A lone tryptophan sat in a loop of our target, a cystatin domain-containing protein from the asterid plants, and the would-be binder was a nanobody. Every structure and binding effect described here was computed, and none was measured.

The target sequence was: MSLPIKNVSAPEVIETAQFAVAEHNKKADSTLKFRSVVRGEYQVVAGMNYRLIIAAKDGGIAGKFEAVVYARPWAHYKRLTSFTKV

The nanobody began as: QVKLEESGGGLVQAGGSLRLSCAASGRTDDIVRIGWFRQTPGKERELVAAIILITGIIHYADSVKGRFTISRDNAKSTVYLQMNSLKPEDTAVYYCAALDDVDPRFYWGPGTQVTVSS

Predicted complex (target, then binder):
Amino acid sequence: MSLPIKNVSAPEVIETAQFAVAEHNKKADSTLKFRSVVRGEYQVVAGMNYRLIIAAKDGGIAGKFEAVVYARPWAHYKRLTSFTKV
Amino acid sequence: QVKLEESGGGLVQAGGSLRLSCAASGRTDDIVRIGWFRQTPGKERELVAAIILITGIIHYADSVKGRFTISRDNAKSTVYLQMNSLKPEDTAVYYCAALDDVDPRFYWGPGTQVTVSS
């Protein structure tokens, strides 16, 4: 069951989105530039699953991307599960 | 903004029982998950048990299933962990943790020591 993120500018949300873009850039040899989180939701499990719609620029061209990130914030652990242009 | 206070920790022999309490105060209206983590020195905190408050869904770590029971007082912002059939491996600092859905972020209590002797 997923819950909507009420504050997309919260530090934990921004940090998670920045991680997602950085991890995608590393894996795909890409140079996306993070701009903001448009909207998102999270699911409470043993940690947290985030599903974020991220605004980012690809070579100056604005785009939106869906990122899924698993996080255990207390352990400083994050893993990018998927990243797709939408 | 959310304050958590644990109680009920202590020293107990293997096979014994303890009941931990966690009182939540402050801005509790937006708490969506509350439960218990534990930590031994040199290891990361691990989930023991948690309640998703909207759905009532309960999660337990495999290592405590059948021995520990999490419950909540319906009239109060208090969560309990009944720990039965305790083993020396259960020795840890036990933390109450709450997740709010506004920023979302975890709030933590100061922790209570549980020590299980053989």

Residues were numbered sequentially along each chain, not by an antibody scheme. All substitutions were in the binder, and each step was judged against the running best, initially a design with no reliable placement on the target.

We began with Asp30Tyr + Asp101Tyr + Phe106Trp, putting larger aromatics at CDR1 and CDR3 positions that had no established contacts. This was predicted to be deleterious, and the binder remained unplaced.

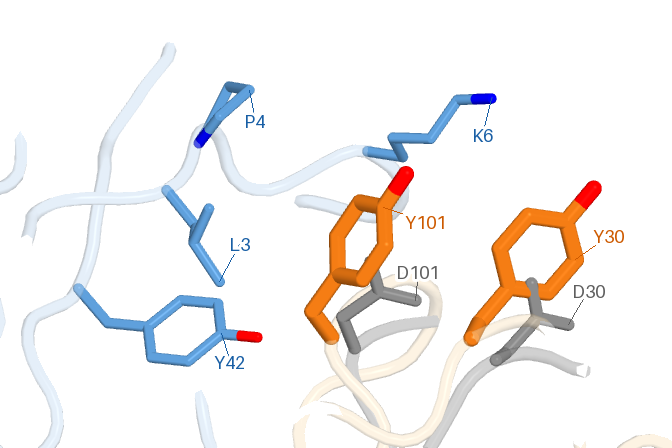
Asp101Tyr and Asp30Tyr are shown with old side chains in gray, new ones in orange, and target Leu3, Pro4, Lys6 and Tyr42 in blue. Dashes in these pictures mark polar contacts in a single prediction; the text counts only contacts that most of the models share.

The second step, Leu99Glu + Asp100Glu, added one acid to CDR3 and lengthened another. The predicted effect was deleterious, with no trustworthy contacts to explain it.

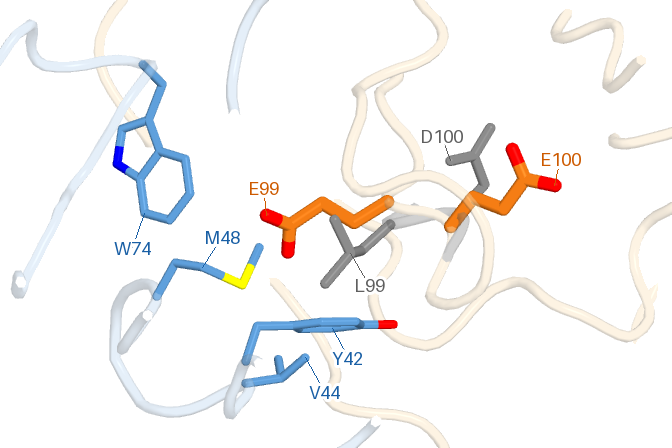
Leu99Glu and Asp100Glu appear with target Tyr42, Val44, Met48 and Trp74.

Next, Val32Ile + Ile54Lys enlarged a CDR1 side chain and put a positive charge in CDR2. The pair was predicted to be neutral, so the starting design stayed.

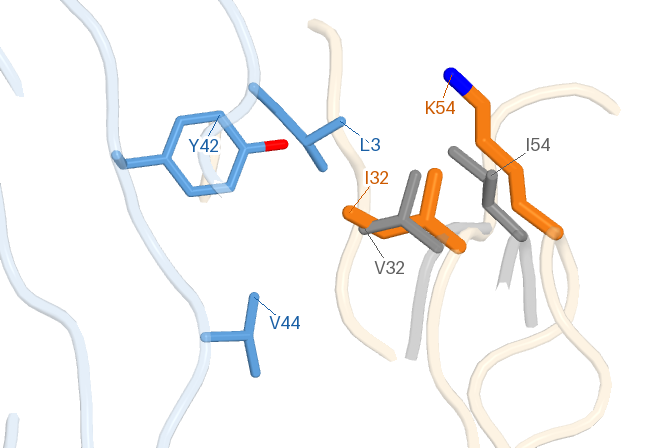
Val32Ile and Ile54Lys appear with target Leu3, Tyr42 and Val44.

Ile52Lys + Ile54Met exchanged two branched CDR2 residues for longer, flexible ones. This too came out neutral in the prediction, leaving the placement uncertain.

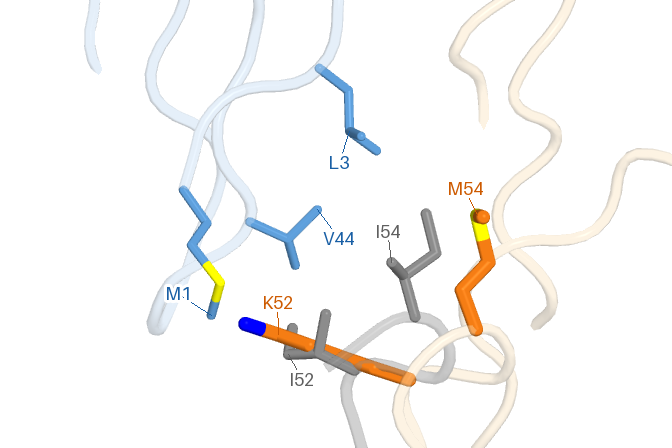
Ile52Lys and Ile54Met appear with target Met1, Leu3 and Val44.

In step five, Arg33Leu + Asp101Tyr removed a charge each from CDR1 and CDR3. It was predicted to be deleterious, like the earlier combination containing Tyr101, although neither isolated the tyrosine.

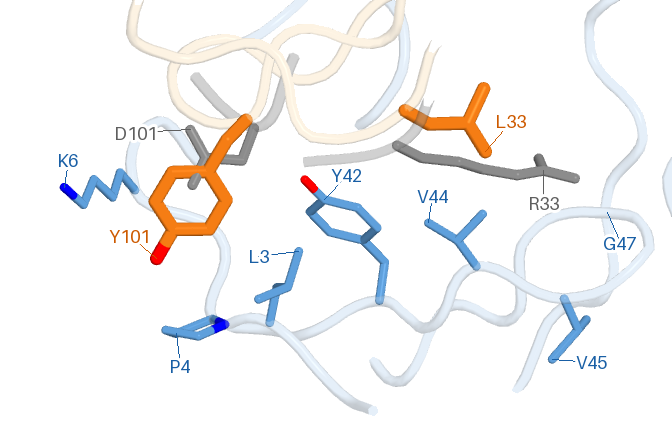
Asp101Tyr and Arg33Leu appear with target residues including Lys6, Tyr42 and Val44.

Arg33Asn + Thr55Ser then placed smaller polar side chains in CDR1 and CDR2. The computed effect was neutral, and no definite interface emerged.

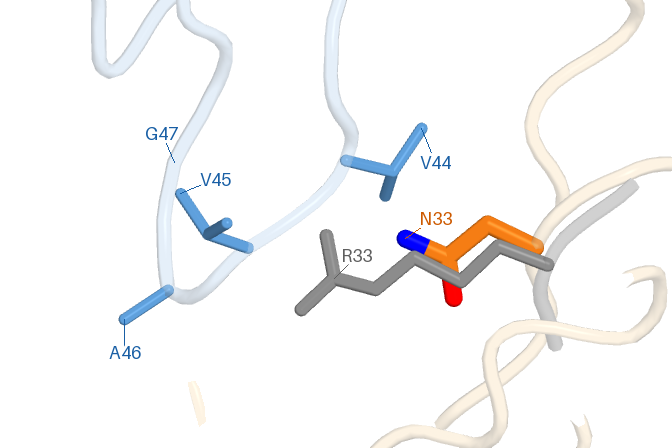
Arg33Asn appears with target Val44, Val45, Ala46 and Gly47.

Back in CDR3, Val102Leu + Phe106Tyr lengthened an aliphatic side chain and added a hydroxyl to a ring. These substitutions were predicted to be neutral, with the binder still unsettled.

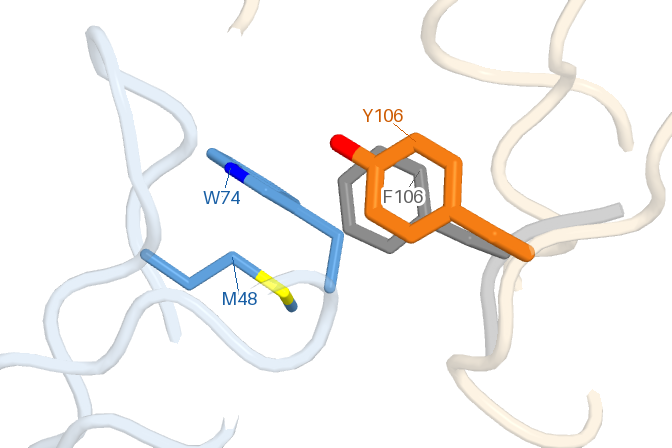
Phe106Tyr appears with target Met48 and Trp74.

Step eight, Val32Arg + Ile52Thr + Pro104Ser, made all three CDRs more polar. The prediction was deleterious, and the uncertain structure offered no reason.

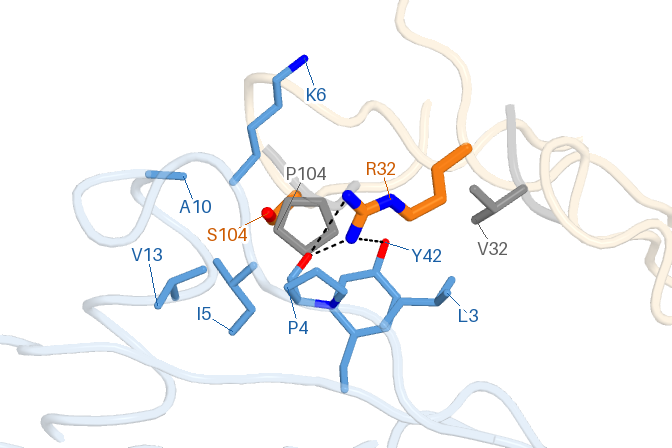
Pro104Ser and Val32Arg appear with target residues including Leu3, Ile5 and Tyr42.

Ile52Leu + Phe106Leu reshaped a CDR2 side chain and removed an aromatic ring from CDR3. It was predicted to be deleterious, again without dependable contacts.

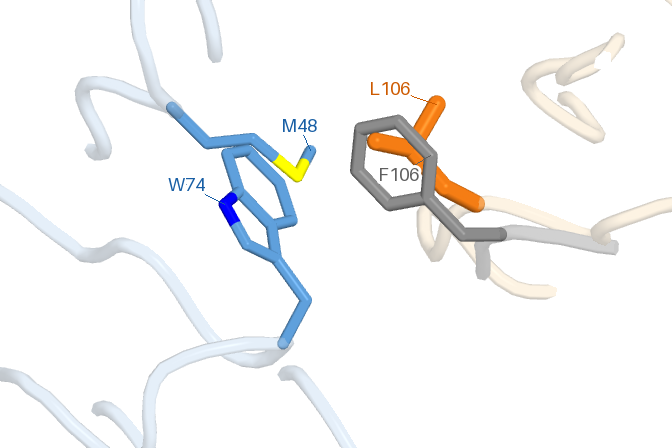
Phe106Leu appears with target Met48 and Trp74.

Step ten, Asp101Ser + Pro104Leu, replaced an acid and a proline in CDR3, neither with a known partner. It was predicted to be strongly beneficial and became the running best. The binder now took a definite position, with Ser101 hydrogen-bonded to target Lys6 and Leu104 resting against target Ile5 and Tyr42. Leucine plausibly supplied a hydrophobic anchor, and losing proline may have freed the backbone to reach it, but the two substitutions shared the credit.

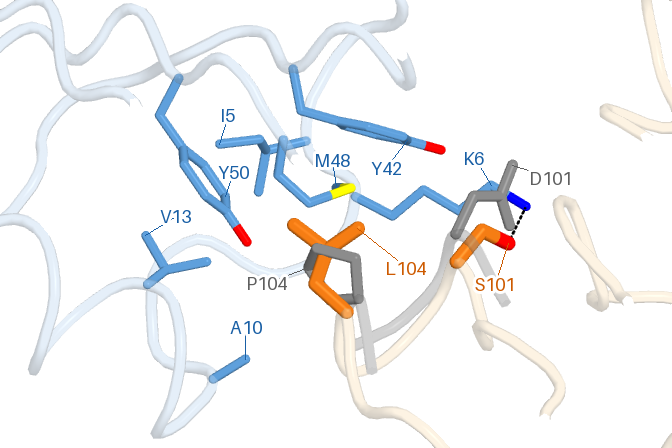
Pro104Leu and Asp101Ser appear with target residues including Ile5, Lys6 and Tyr42.

From there, Ser101Val + Val102Leu changed the serine bonded to target Lys6 and a CDR3 neighbour that grazed target Asn7. The pair was predicted to be deleterious. Val101 lay against the lysine without a hydrogen bond, and Leu102 only brushed the target. Binder Glu44 gained a salt bridge to target Arg72, but binder Asp30 lost its bridge to target Lys6, while binder Arg33 and Ile54 lost contact with target Trp74 and Met1, respectively. Losing polar partners for the lysine may have contributed.

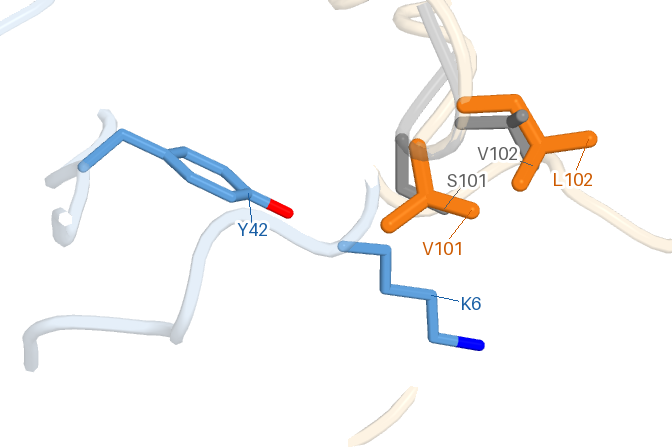
Ser101Val and Val102Leu appear with target Lys6 and Tyr42.

Step twelve was Arg33Met + Ile52Pro + Ile54Pro. In CDR1, Arg33 had touched target Val44 and Trp74 and hydrogen-bonded to the backbone of target Ala46. In CDR2, Ile52 had met target Val44, and Ile54 target Met1 and Leu3. The predicted outcome was deleterious. Met33 kept only the valine contact, and neither proline held steadily to the target, though binder Val32 gained target Tyr42. The loss of CDR2's hydrophobic contacts was a likely cost.

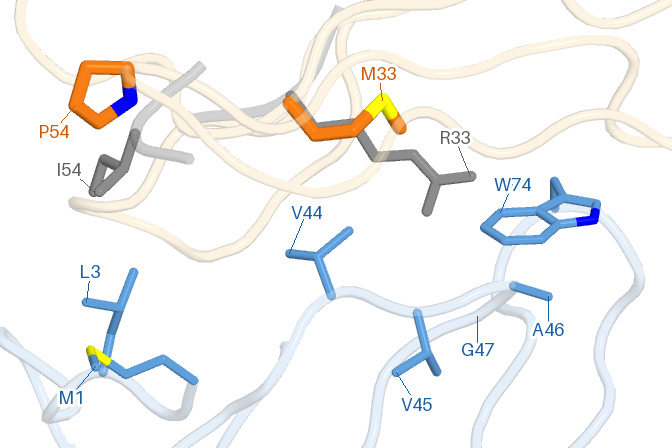
Arg33Met and Ile54Pro appear with target residues including Met1, Leu3, Val44 and Trp74.

Ile52Val + Leu104Arg shortened the CDR2 residue on target Val44 and put a charge at the CDR3 position on target Ile5 and Tyr42. This was predicted to be strongly deleterious, and the binder could no longer be placed reliably. Arginine probably suited that largely nonpolar patch poorly, although the shorter Val52 could also have mattered.

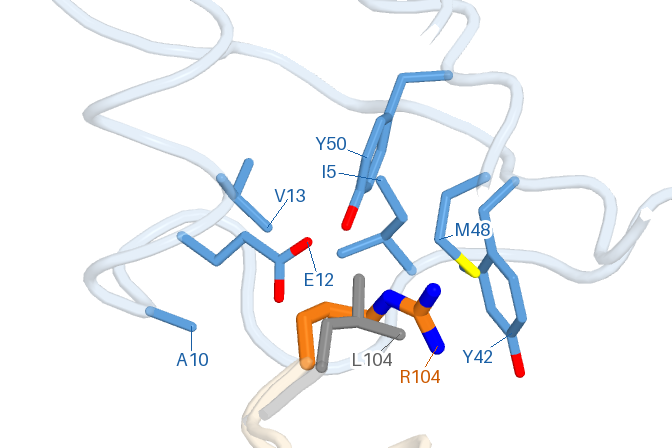
Leu104Arg appears with target residues including Ile5, Glu12 and Tyr42.

Then came Ile54Phe + Asp103Val. The CDR2 isoleucine had rested on target Met1 and Leu3, while the CDR3 aspartate had skimmed target Asn7, Ala10 and Glu12. A deleterious effect was predicted. Phe54 kept the same partners and Val103 remained at the margin, so the contacts did not explain the decline.

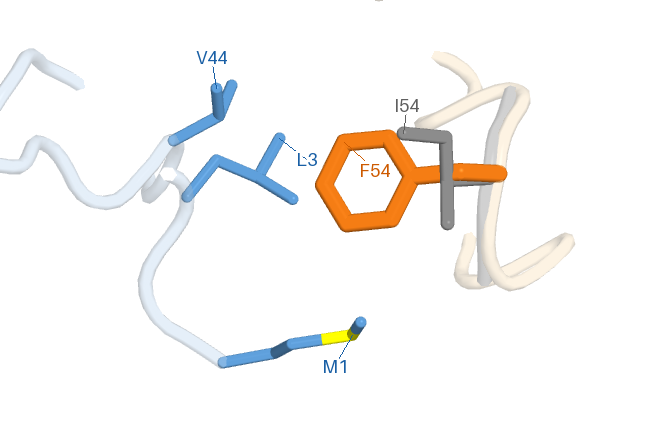
Ile54Phe appears with target Met1, Leu3 and Val44.

Step fifteen, Arg33Gln + Asp103Thr, replaced that same peripheral aspartate along with the CDR1 arginine that reached target Val44, Ala46 and Trp74. Predicted to be beneficial, it became the running best. Gln33 retained only target Val44, and Thr103 lightly touched target Ala10 and Glu12. Elsewhere, binder Leu99 gained contact with target Val44, and binder Leu104 with target Glu12. Removing an acid near that glutamate may have eased repulsion, or the smaller glutamine may have let CDR3 settle closer; this step could not separate the two.

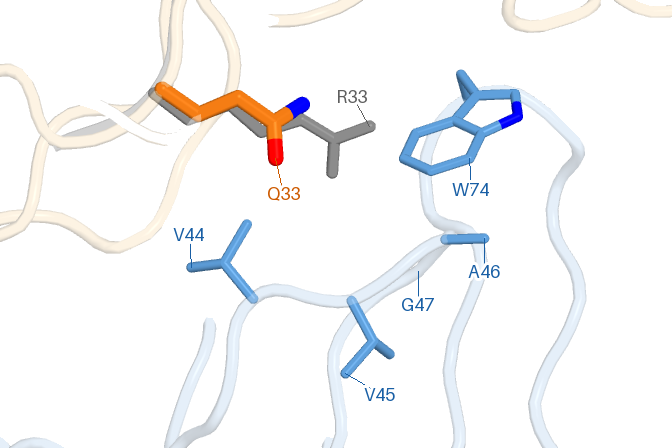
Arg33Gln appears with target residues including Val44, Ala46 and Trp74.

On that design came Leu53Val + Val102Leu + Phe106Tyr. Leu53 in CDR2 had no lasting partner. In CDR3, Val102 had grazed target Lys6, Asn7 and Ala10, and Phe106 had lain against target Met48, Pro73 and Trp74. The combination was predicted to be beneficial and was carried forward. Val53 still made no steady contact, Leu102 now leaned on target Lys6, and Tyr106 kept target Pro73 and Trp74 but not the methionine. Binder Leu99 left target Val44, and binder Ser101 lost its hydrogen bond.

Leucine may have helped by covering the hydrocarbon stem of the lysine. Yet it had been part of a deleterious pair in step eleven, and with Tyr106 it had been neutral in step seven, so any predicted benefit apparently depended on the surrounding sequence.

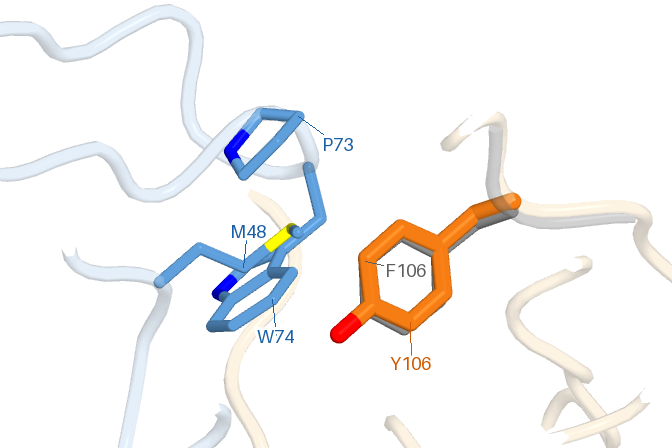
Phe106Tyr appears with target Met48, Pro73 and Trp74.

Gln33Leu + Leu102Asn made the CDR1 residue on target Val44 nonpolar and the CDR3 residue on target Lys6 polar. The exchange was predicted to be deleterious and was dropped. Leu33 still met the valine, and both Asn102 and Ser101 of the binder hydrogen-bonded to the lysine. Binder Glu44 formed a salt bridge with target Arg72 and the backbone of binder Arg45 bonded to target Trp74, while binder Tyr106 lost target Pro73. Exposed polar bonds compete with water, so perhaps these could not repay the lost packing.

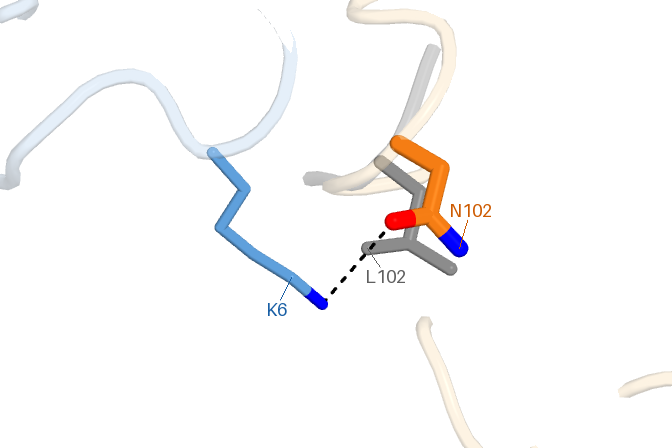
Leu102Asn appears with target Lys6.

The best design overall was therefore that of step sixteen, carrying Arg33Gln + Leu53Val + Asp101Ser + Val102Leu + Asp103Thr + Pro104Leu + Phe106Tyr. It had a confidently modelled interface and was predicted to be far better than the start.

Its sequence was: QVKLEESGGGLVQAGGSLRLSCAASGRTDDIVQIGWFRQTPGKERELVAAIIVITGIIHYADSVKGRFTISRDNAKSTVYLQMNSLKPEDTAVYYCAALDSLTLRYYWGPGTQVTVSS

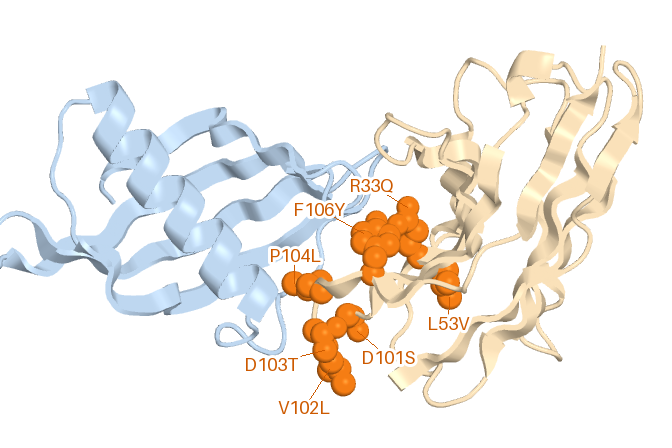
The whole final complex is shown with the target in pale blue, the binder in pale orange, and side chains that differ from the start as orange spheres.

So what did this target want? The predictions favored a mostly hydrophobic interface, with binder Leu104 against target Ile5, Tyr42 and Glu12 as the likeliest anchor. The target's lone tryptophan, Trp74, was surrounded by the binder's aromatic Tyr106 and its framework residues Phe37, Arg45 and Trp108. Binder Gln33 and Ile52 covered target Val44, while binder Ile54, His59, Leu47 and Leu99 met target Leu3, Val45, Ala46 and Met48, respectively. Target Lys6 took both a salt bridge from binder Asp30 and packing from binder Leu102, and binder Glu44 hydrogen-bonded to target His76. The framework was never varied, so its preferences went untested.

The predictions also favored uncharged polar side chains at binder positions 33, 101 and 103. They disfavored combinations that put arginine at 104, prolines in CDR2, tyrosine or valine at 101, or leucine or methionine at 33, though no substitution was tried alone. Above all, they favored keeping nonpolar contacts intact over trading them for extra hydrogen bonds.